The target was the HIRAN domain-containing protein of Pelagibacterium luteolum, possibly a single domain of it.

Target sequence: MAFAAGGAAPAFASTVRSARSWEMATYVCNTDNCALPPVAGANLTLSPDPSRAYDTQSVLLEHNGQKLGYLPRHIGHLVSGMLSLGIPIEAQVRRVRTAPRLKIDIALKASA

Starting nanobody (VHH), numbered sequentially along the chain: QVQLQESGGGLVQAGGSLRLSCAASGSIFSRSVMGWYRQAPGKQRELVAVIQGTISNYADSVKGRFTISRDNAKNTVYLQMDSLRPEDTAVYYCNAFTLGPPYKNYWGQGTQVTVSS

Computed backbone of the complex, before any changes:
């Protein structure tokens, strides 16, 4: 898997953003309390959740203020660490399947 | 068997320097986000530095004192630690998170850094 070029922001013009980024395909865990599934293309909010028992390095996924679930444990630990260093990470829904049960596939993208 | 090998830890006086090394297999090195974590006694493990290509990021507590770098020819990541303080005392772990498939997390055995006052 090649690293994707990161989402260079055009803000403040003339800034060179040639750093490589990574991209990862993953999914949302713990979707039992998701009332309204998102649609493909939706951008998600990543929020570290240190209050979660037995996994204080977990990362919550939300859309429009609605809890969707969490990143898988090992990916959440990486992402929580990277967020603590101020690294921007984007999450986007790639596919949603509702039968026989809700499955939400997502992409994570980071720029250094 | 051993996929990440740390070296370079030890005892050093406050204000001193150490350089940690982490040799990785070429397949892990080329496919992974590489980083250094540390864990002091009784504390949670924390990410100290990460390197992606030529871009490095650091925890605020070490910024300006620690430098992460890589040597692609040797499949090795380094952590140069300058101006060491007693609070830097910890076991330091090399980490590789392989960008899949499969997505895998590899950890070194850890190397002790002890900074005496």
């Amino acid at each position: 898997m090649a690293f994707a070029a990161g989402g260079a922001a055009p803000a403040f013009a003339s800034t060179v953003r040639s750093a490589r980024s990574w991209e990862m395909a993953t999914y949302v865990c713990n979707t039992d309390n998701c009332a309204l599934p998102p649609v493909a293309g939706a951008n998600l909010t990543l929020s570290p959740d240190p209050s979660r028992a037995y996994d204080t390095q977990s990362v919550l996924l939300e859309h429009n203020g609605q809890k969707l679930g969490y990143l898988p444990r090992h990916i959440g630990h990486l992402v929580s660490g990277m967020l603590s260093l101020g690294i921007p990470i984007e999450a986007q829904v790639r596919r949603v399947r509702t039968a026989p049960r809700l499955k939400i596939d997502i992409a994570l993208k980071a720029s250094a | 068997q051993v996929q990440l090998q740390e070296s370079g830890g030890g005892l050093v006086q406050a204000g001193g320097s150490l350089r940690l090394s982490c040799a990785a297999s070429g397949s892990i090195f080329s496919r992974s986000v590489m980083g250094w974590y540390r864990q002091a006694p009784g504390k949670q493990r924390e990410l100290v530095a990460v390197i992606q290509g030529t871009i490095s990021n650091y925890a605020d507590s070490v910024k300006g004192r620690f430098t992460i770098s890589r040597d692609n020819a040797k499949n090795t990541v380094y952590l140069q630690m300058d101006s060491l303080r007693p609070e830097d005392t910890a076991v330091y772990y090399c980490n590789a998170f392989t960008l899949g498939p499969p997505y895998k997390n590899y950890w070194g055995q850890g190397t002790q850094v002890t900074v005496s006052s």

All structures and outcomes here are computed predictions, not measurements, and real binding may differ.

The first mutant carried Y58F in the binder's CDR2, where the tyrosine only grazed target L85. Computed binding fell sharply relative to the starting design, which remained the reference. The mutant could not be placed reliably on the target. The replacement removed just a hydroxyl group, and the marginal contact with L85 did not explain so large an effect.

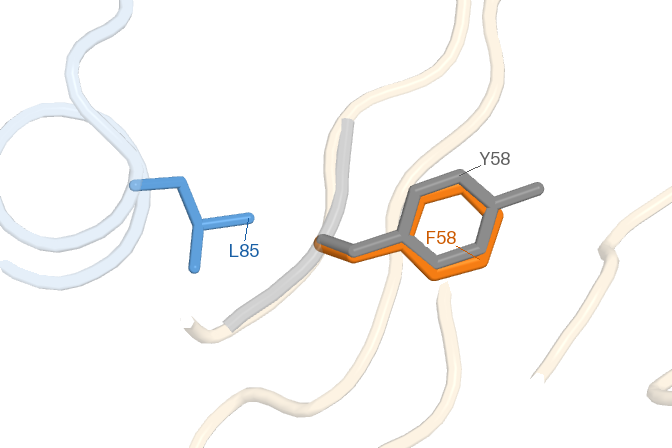
Y58F near target L85, overlaid on the reference pose, with the old side chain in gray, the new one in orange and target residues in blue. Throughout, dashed lines are the polar contacts of just the one model drawn; a bond that most other predictions lack is treated as absent in the text.

F97I altered a CDR3 phenylalanine that lay against target M24 and the helical residues H74, I75 and L78. This mutant was expected to be a much weaker binder and was set aside. No dependable binding pose emerged. Isoleucine is hydrophobic but smaller than phenylalanine, and with the rest of CDR3 as it stood, it may have filled this largely nonpolar patch poorly.

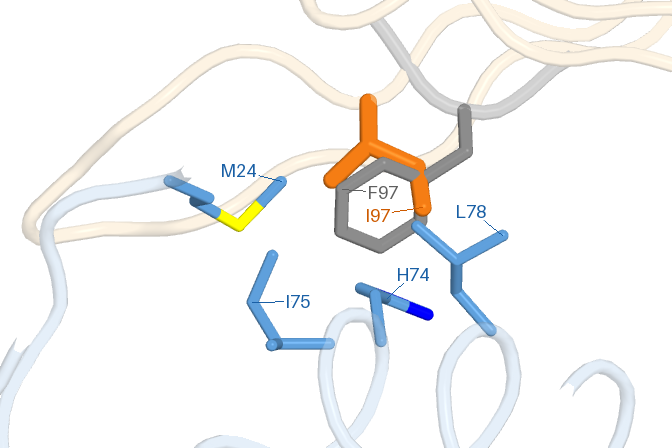
F97I with target M24, H74, I75 and L78.

In CDR2, I55F replaced an isoleucine that touched target A19 and A112. The replacement was computed to be strongly unfavorable, and the position of the mutant on the target was uncertain. A rigid aromatic ring may have been too bulky for the space that isoleucine occupied.

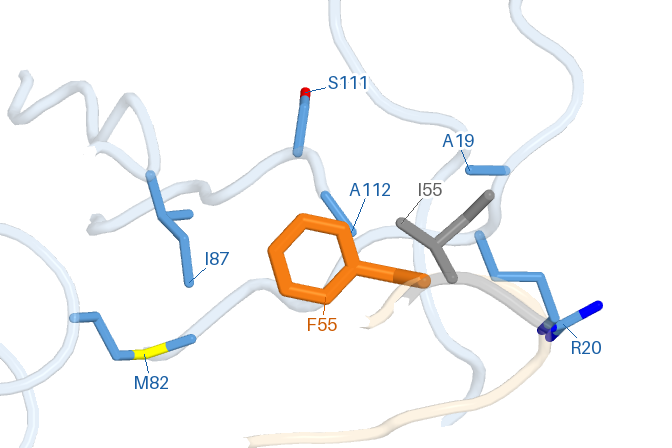
I55F overlaid on the reference pose, with target A19, R20, M82, I87, S111 and A112.

The next mutant, S32Y, changed a CDR1 serine that had no consistent contact with the target. It was expected to hurt binding greatly, and no credible complex was obtained. The contacts offered no explanation, although a large ring here might have disturbed the binder's own loops.

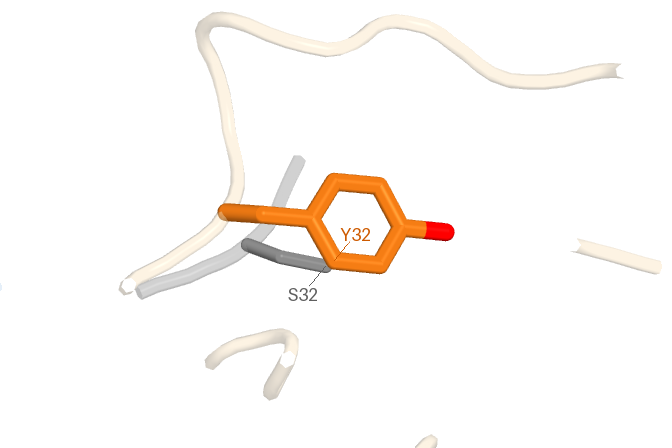
S32Y overlaid on the reference pose, with no target residue near enough to be drawn.

Y103N replaced a CDR3 tyrosine that rested on target M24 and A25 and hydrogen-bonded to the A25 backbone. Computed binding went up, and this mutant became the reference. Asparagine kept both the M24 contact and the hydrogen bond, while binder L47 gained a contact with target M82 and binder L99 with M24. The compact amide appeared to supply the polar interaction with less bulk, perhaps letting nearby hydrophobic side chains settle closer.

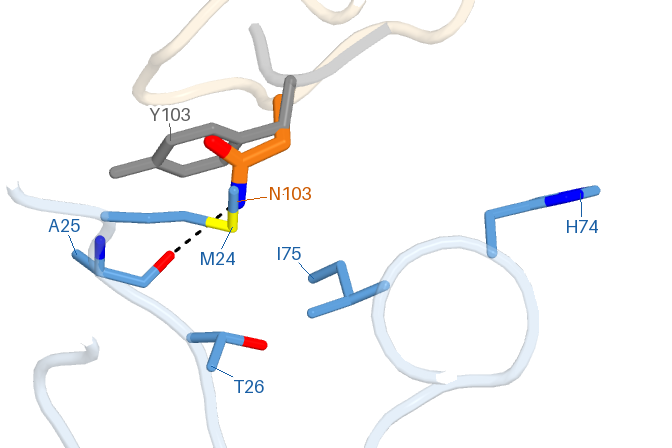
Y103N with target M24, A25, T26, H74 and I75.

F97I was then tested on the reference carrying Y103N, again replacing the ring that contacted target M24, H74, I75 and L78. The resulting mutant was expected to be a much stronger binder and was adopted as the reference. Isoleucine retained all of those contacts. In addition, binder L99 formed a backbone-to-backbone hydrogen bond with target A25, binder N103 hydrogen-bonded to T26, and binder I55 reached S21. The smaller side chain probably let CDR3 lie closer to the target strand. Since the same replacement had been strongly unfavorable alongside Y103, its predicted benefit depended on the residue at position 103.

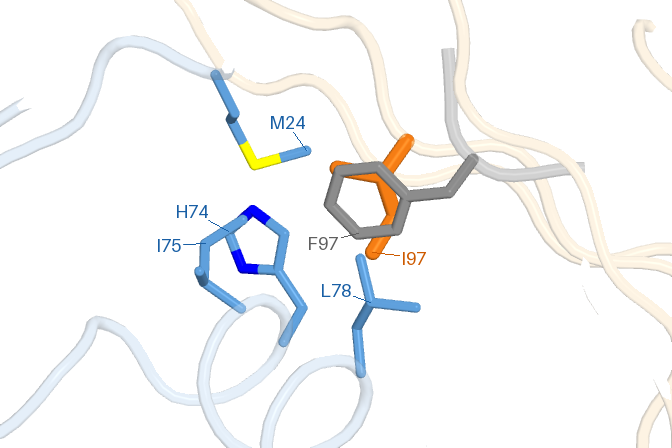
F97I in the Y103N background, with target M24, H74, I75 and L78.

Further along CDR3, N105H replaced an asparagine lying against target H74. Computed binding dropped steeply, so the reference stayed at Y103N+F97I. The mutant had no well-defined pose. An imidazole ring is larger than an amide and may not have fitted beside the target histidine.

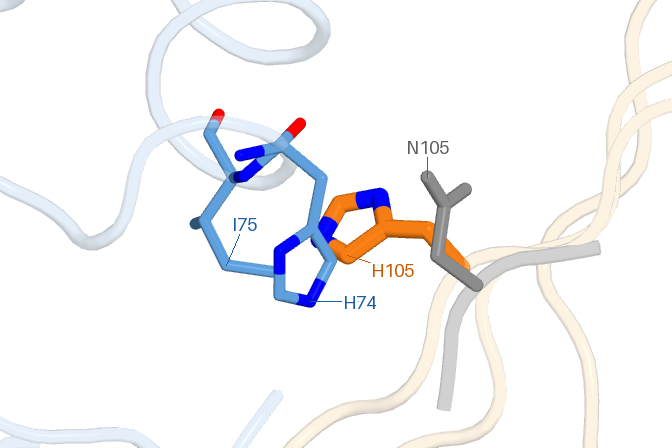
N105H overlaid on the reference pose, with target H74 and I75.

N103W changed a residue that was by now extensively engaged. Binder N103 touched target M24 and I75, hydrogen-bonded to T26 and the A25 backbone, and bonded to H74 through its own backbone. The replacement was computed to be highly unfavorable. The nanobody took up a different pose, with the tryptophan against target E23, M24, M82 and L108. The indole probably could neither fit the original site nor reproduce the hydrogen bonds of the amide.

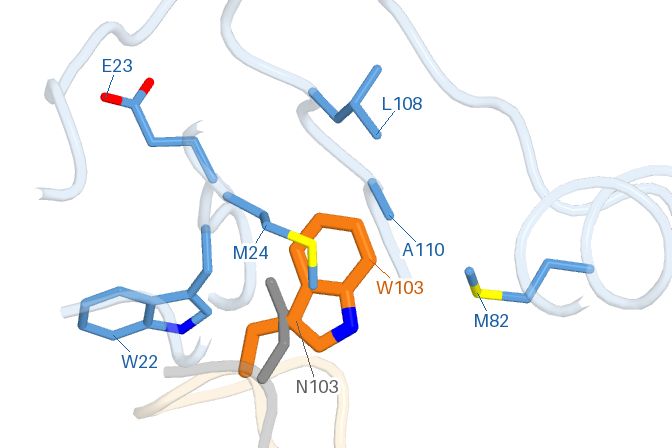
N103W with target W22, E23, M24, M82, L108 and A110, the reference binder overlaid on the mutant's pose.

The CDR3 leucine replaced in L99Y sat on target W22 and M24, with its backbone bonded to that of A25. A far weaker binder was expected from this change, and no trustworthy pose was found. Although tyrosine has the same backbone groups, its longer, flatter side chain may have held the loop away from the target strand.

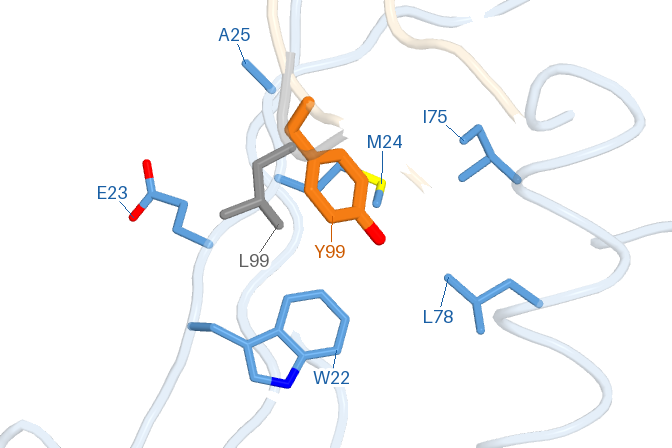
L99Y overlaid on the reference pose, with target W22, E23, M24, A25, I75 and L78.

N103I put a nonpolar residue of similar size in place of the asparagine that linked target A25, T26 and H74 and touched M24 and I75. Computed binding went down by a large margin. The pose shifted, leaving isoleucine against target Y27, P72 and I75. Binder V50 gained a contact with M82 and binder Q52 a hydrogen bond to the E23 backbone, but the binder lost its Q44 bond to T56, its L47 contact with G81 and its I97 contact with M24. Suitable size was apparently not enough without side-chain hydrogen bonding.

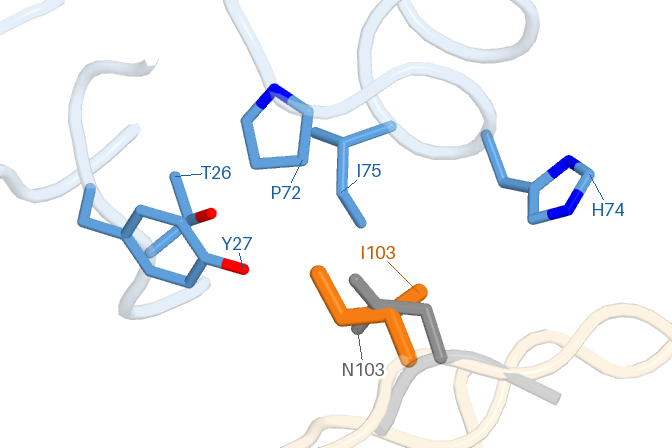
N103I with target T26, Y27, P72, H74 and I75, the reference binder overlaid on the mutant's pose.

Q52K replaced a CDR2 glutamine that leaned on target W22. It was expected to hurt considerably, and the mutant's placement was unreliable. Lysine could in principle interact with a tryptophan ring or with nearby target E23, but the cost of partly burying a charge may have outweighed either.

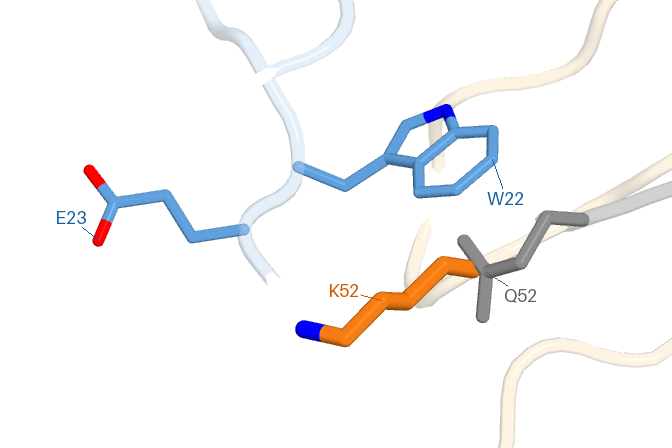
Q52K with target W22 and E23.

N105Y introduced a tyrosine where the binder's asparagine met target H74. This mutant was expected to be a much weaker binder, and it yielded no convincing pose. Together with N105H, the result suggested that there was little room for a ring beside H74.

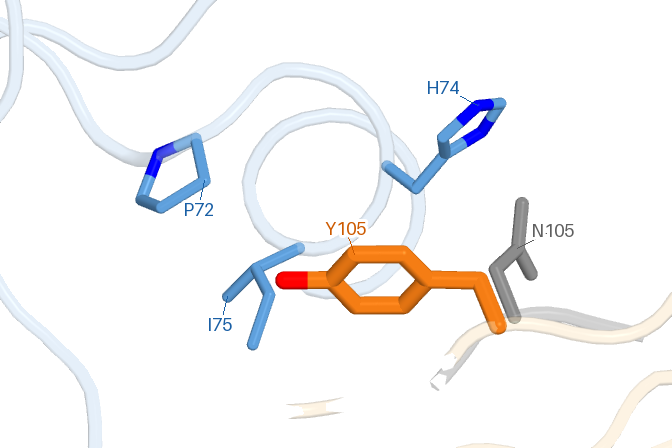
N105Y with target P72, H74 and I75.

In G100Y, the replaced CDR3 glycine had made only a faint contact with target A25. Computed binding went down. The tyrosine found no steady partner on the target. Binder P102 gained a contact with A25 and binder N103 with T26, but binder L99 lost both its W22 contact and its backbone bond to A25. The ring seemed to rearrange the loop at the expense of L99.

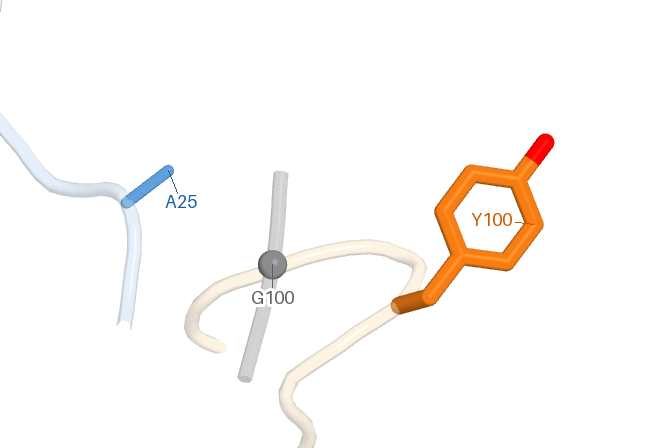
G100Y with target A25.

P101R replaced the adjacent proline, which likewise only brushed target A25. The change was computed to be very unfavorable. In a shifted pose, the arginine lay on target Y27 and formed a salt bridge with target D105, but also came close to the like-charged target R97. Binder Q52 gained a contact with M24, whereas binder Q44 lost its bond to T56, binder I97 left M24 and binder L99 left W22. The salt bridge apparently did not offset these losses, and removing proline may also have loosened the loop.

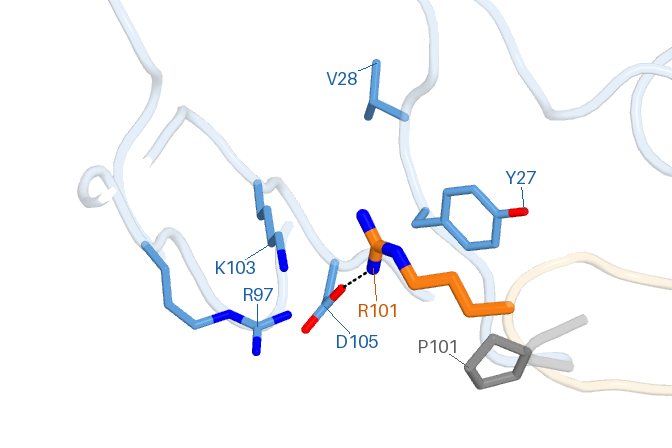
P101R with target Y27, V28, R97, K103 and D105, the reference binder overlaid on the mutant's pose.

N103D exchanged the amide bonded to target T26 and the A25 backbone for a carboxylate of nearly the same shape. Computed binding decreased greatly. The pose shifted, and aspartate lay against target P72, H74 and I75, hydrogen-bonding to the H74 and I75 backbones. New contacts of binder L47 with L78, V50 with W22 and L99 with I75 came with the loss of those from binder Q44 to T56, L47 to G81 and I97 to M24. Aspartate's side chain is charged and cannot donate a hydrogen bond, so the original site probably favored a neutral donor, which both asparagine and tyrosine provide.

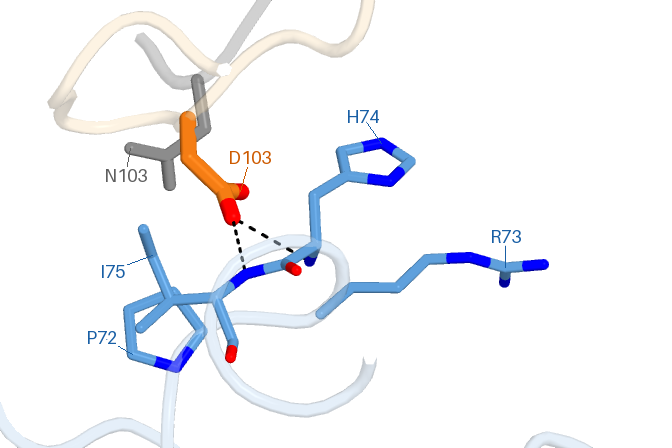
N103D with target P72, R73, H74 and I75, the reference binder overlaid on the mutant's pose.

G100R placed an arginine at the CDR3 glycine that grazed target A25. This replacement was expected to help, and it was carried forward. The arginine itself scarcely touched A25, but binder P101 now rested against that residue and the L99 contacts were preserved. The benefit was probably indirect, with a flexible, exposed side chain adjusting the loop without the disruption seen with tyrosine.

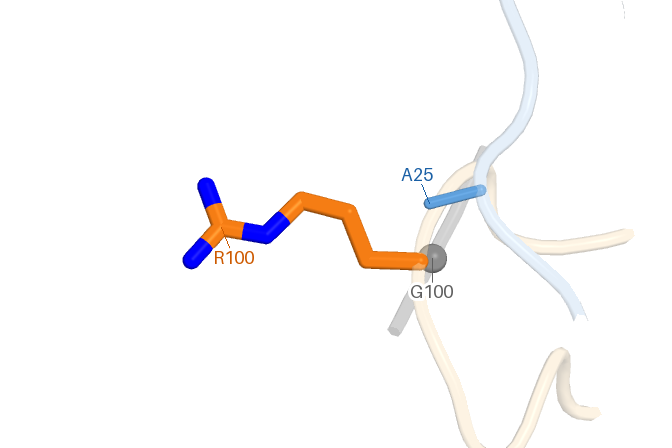
G100R with target A25.

The best design was F97I+G100R+Y103N. It had a confidently modelled interface and was expected to be a much stronger binder than the starting nanobody.

Final sequence: QVQLQESGGGLVQAGGSLRLSCAASGSIFSRSVMGWYRQAPGKQRELVAVIQGTISNYADSVKGRFTISRDNAKNTVYLQMDSLRPEDTAVYYCNAITLRPPNKNYWGQGTQVTVSS

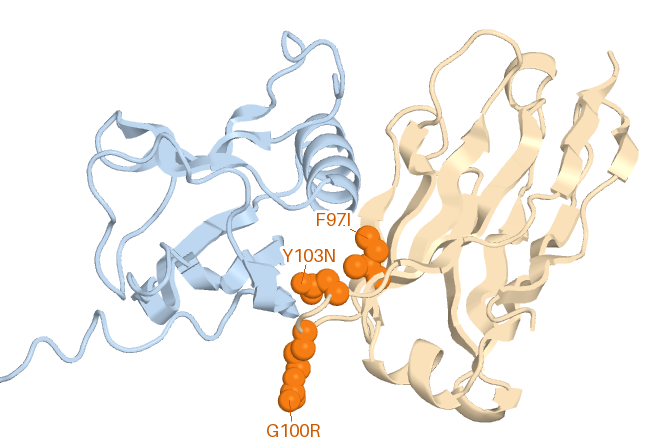
The whole final complex, with the target in pale blue, the binder in pale orange and the side chains that differ from the start as orange spheres.

Overall, the predictions favored a compact CDR3 fitted between the target's W22–T26 strand and its H74–L78 helical surface. Binder position 103 was best served by a small, neutral amide bonding to A25 and T26. With that in place, position 97 favored isoleucine against M24, H74 and L78. Leucine at 99 covered W22 and M24 while pairing with the A25 backbone, and asparagine at 105 suited H74. Arginine at 100 and proline at 101 appeared to support this loop shape. Outside CDR3, the modelled interface rested on neutral Q52 against target W22 and aliphatic I55 against R20–W22 and A112. Framework L47 on target G81, M82 and L85 and the bond from framework Q44 to target T56 also persisted, although neither residue was varied.

The predictions disfavored new rings at binder positions 32, 55, 99, 100 and 105, loss of the hydroxyl at 58, lysine at 52, arginine at 101, and tryptophan, isoleucine or aspartate at 103. They favored preserving the existing pose and its hydrogen bonds over gaining contacts elsewhere, and judging positions 97 and 103 together.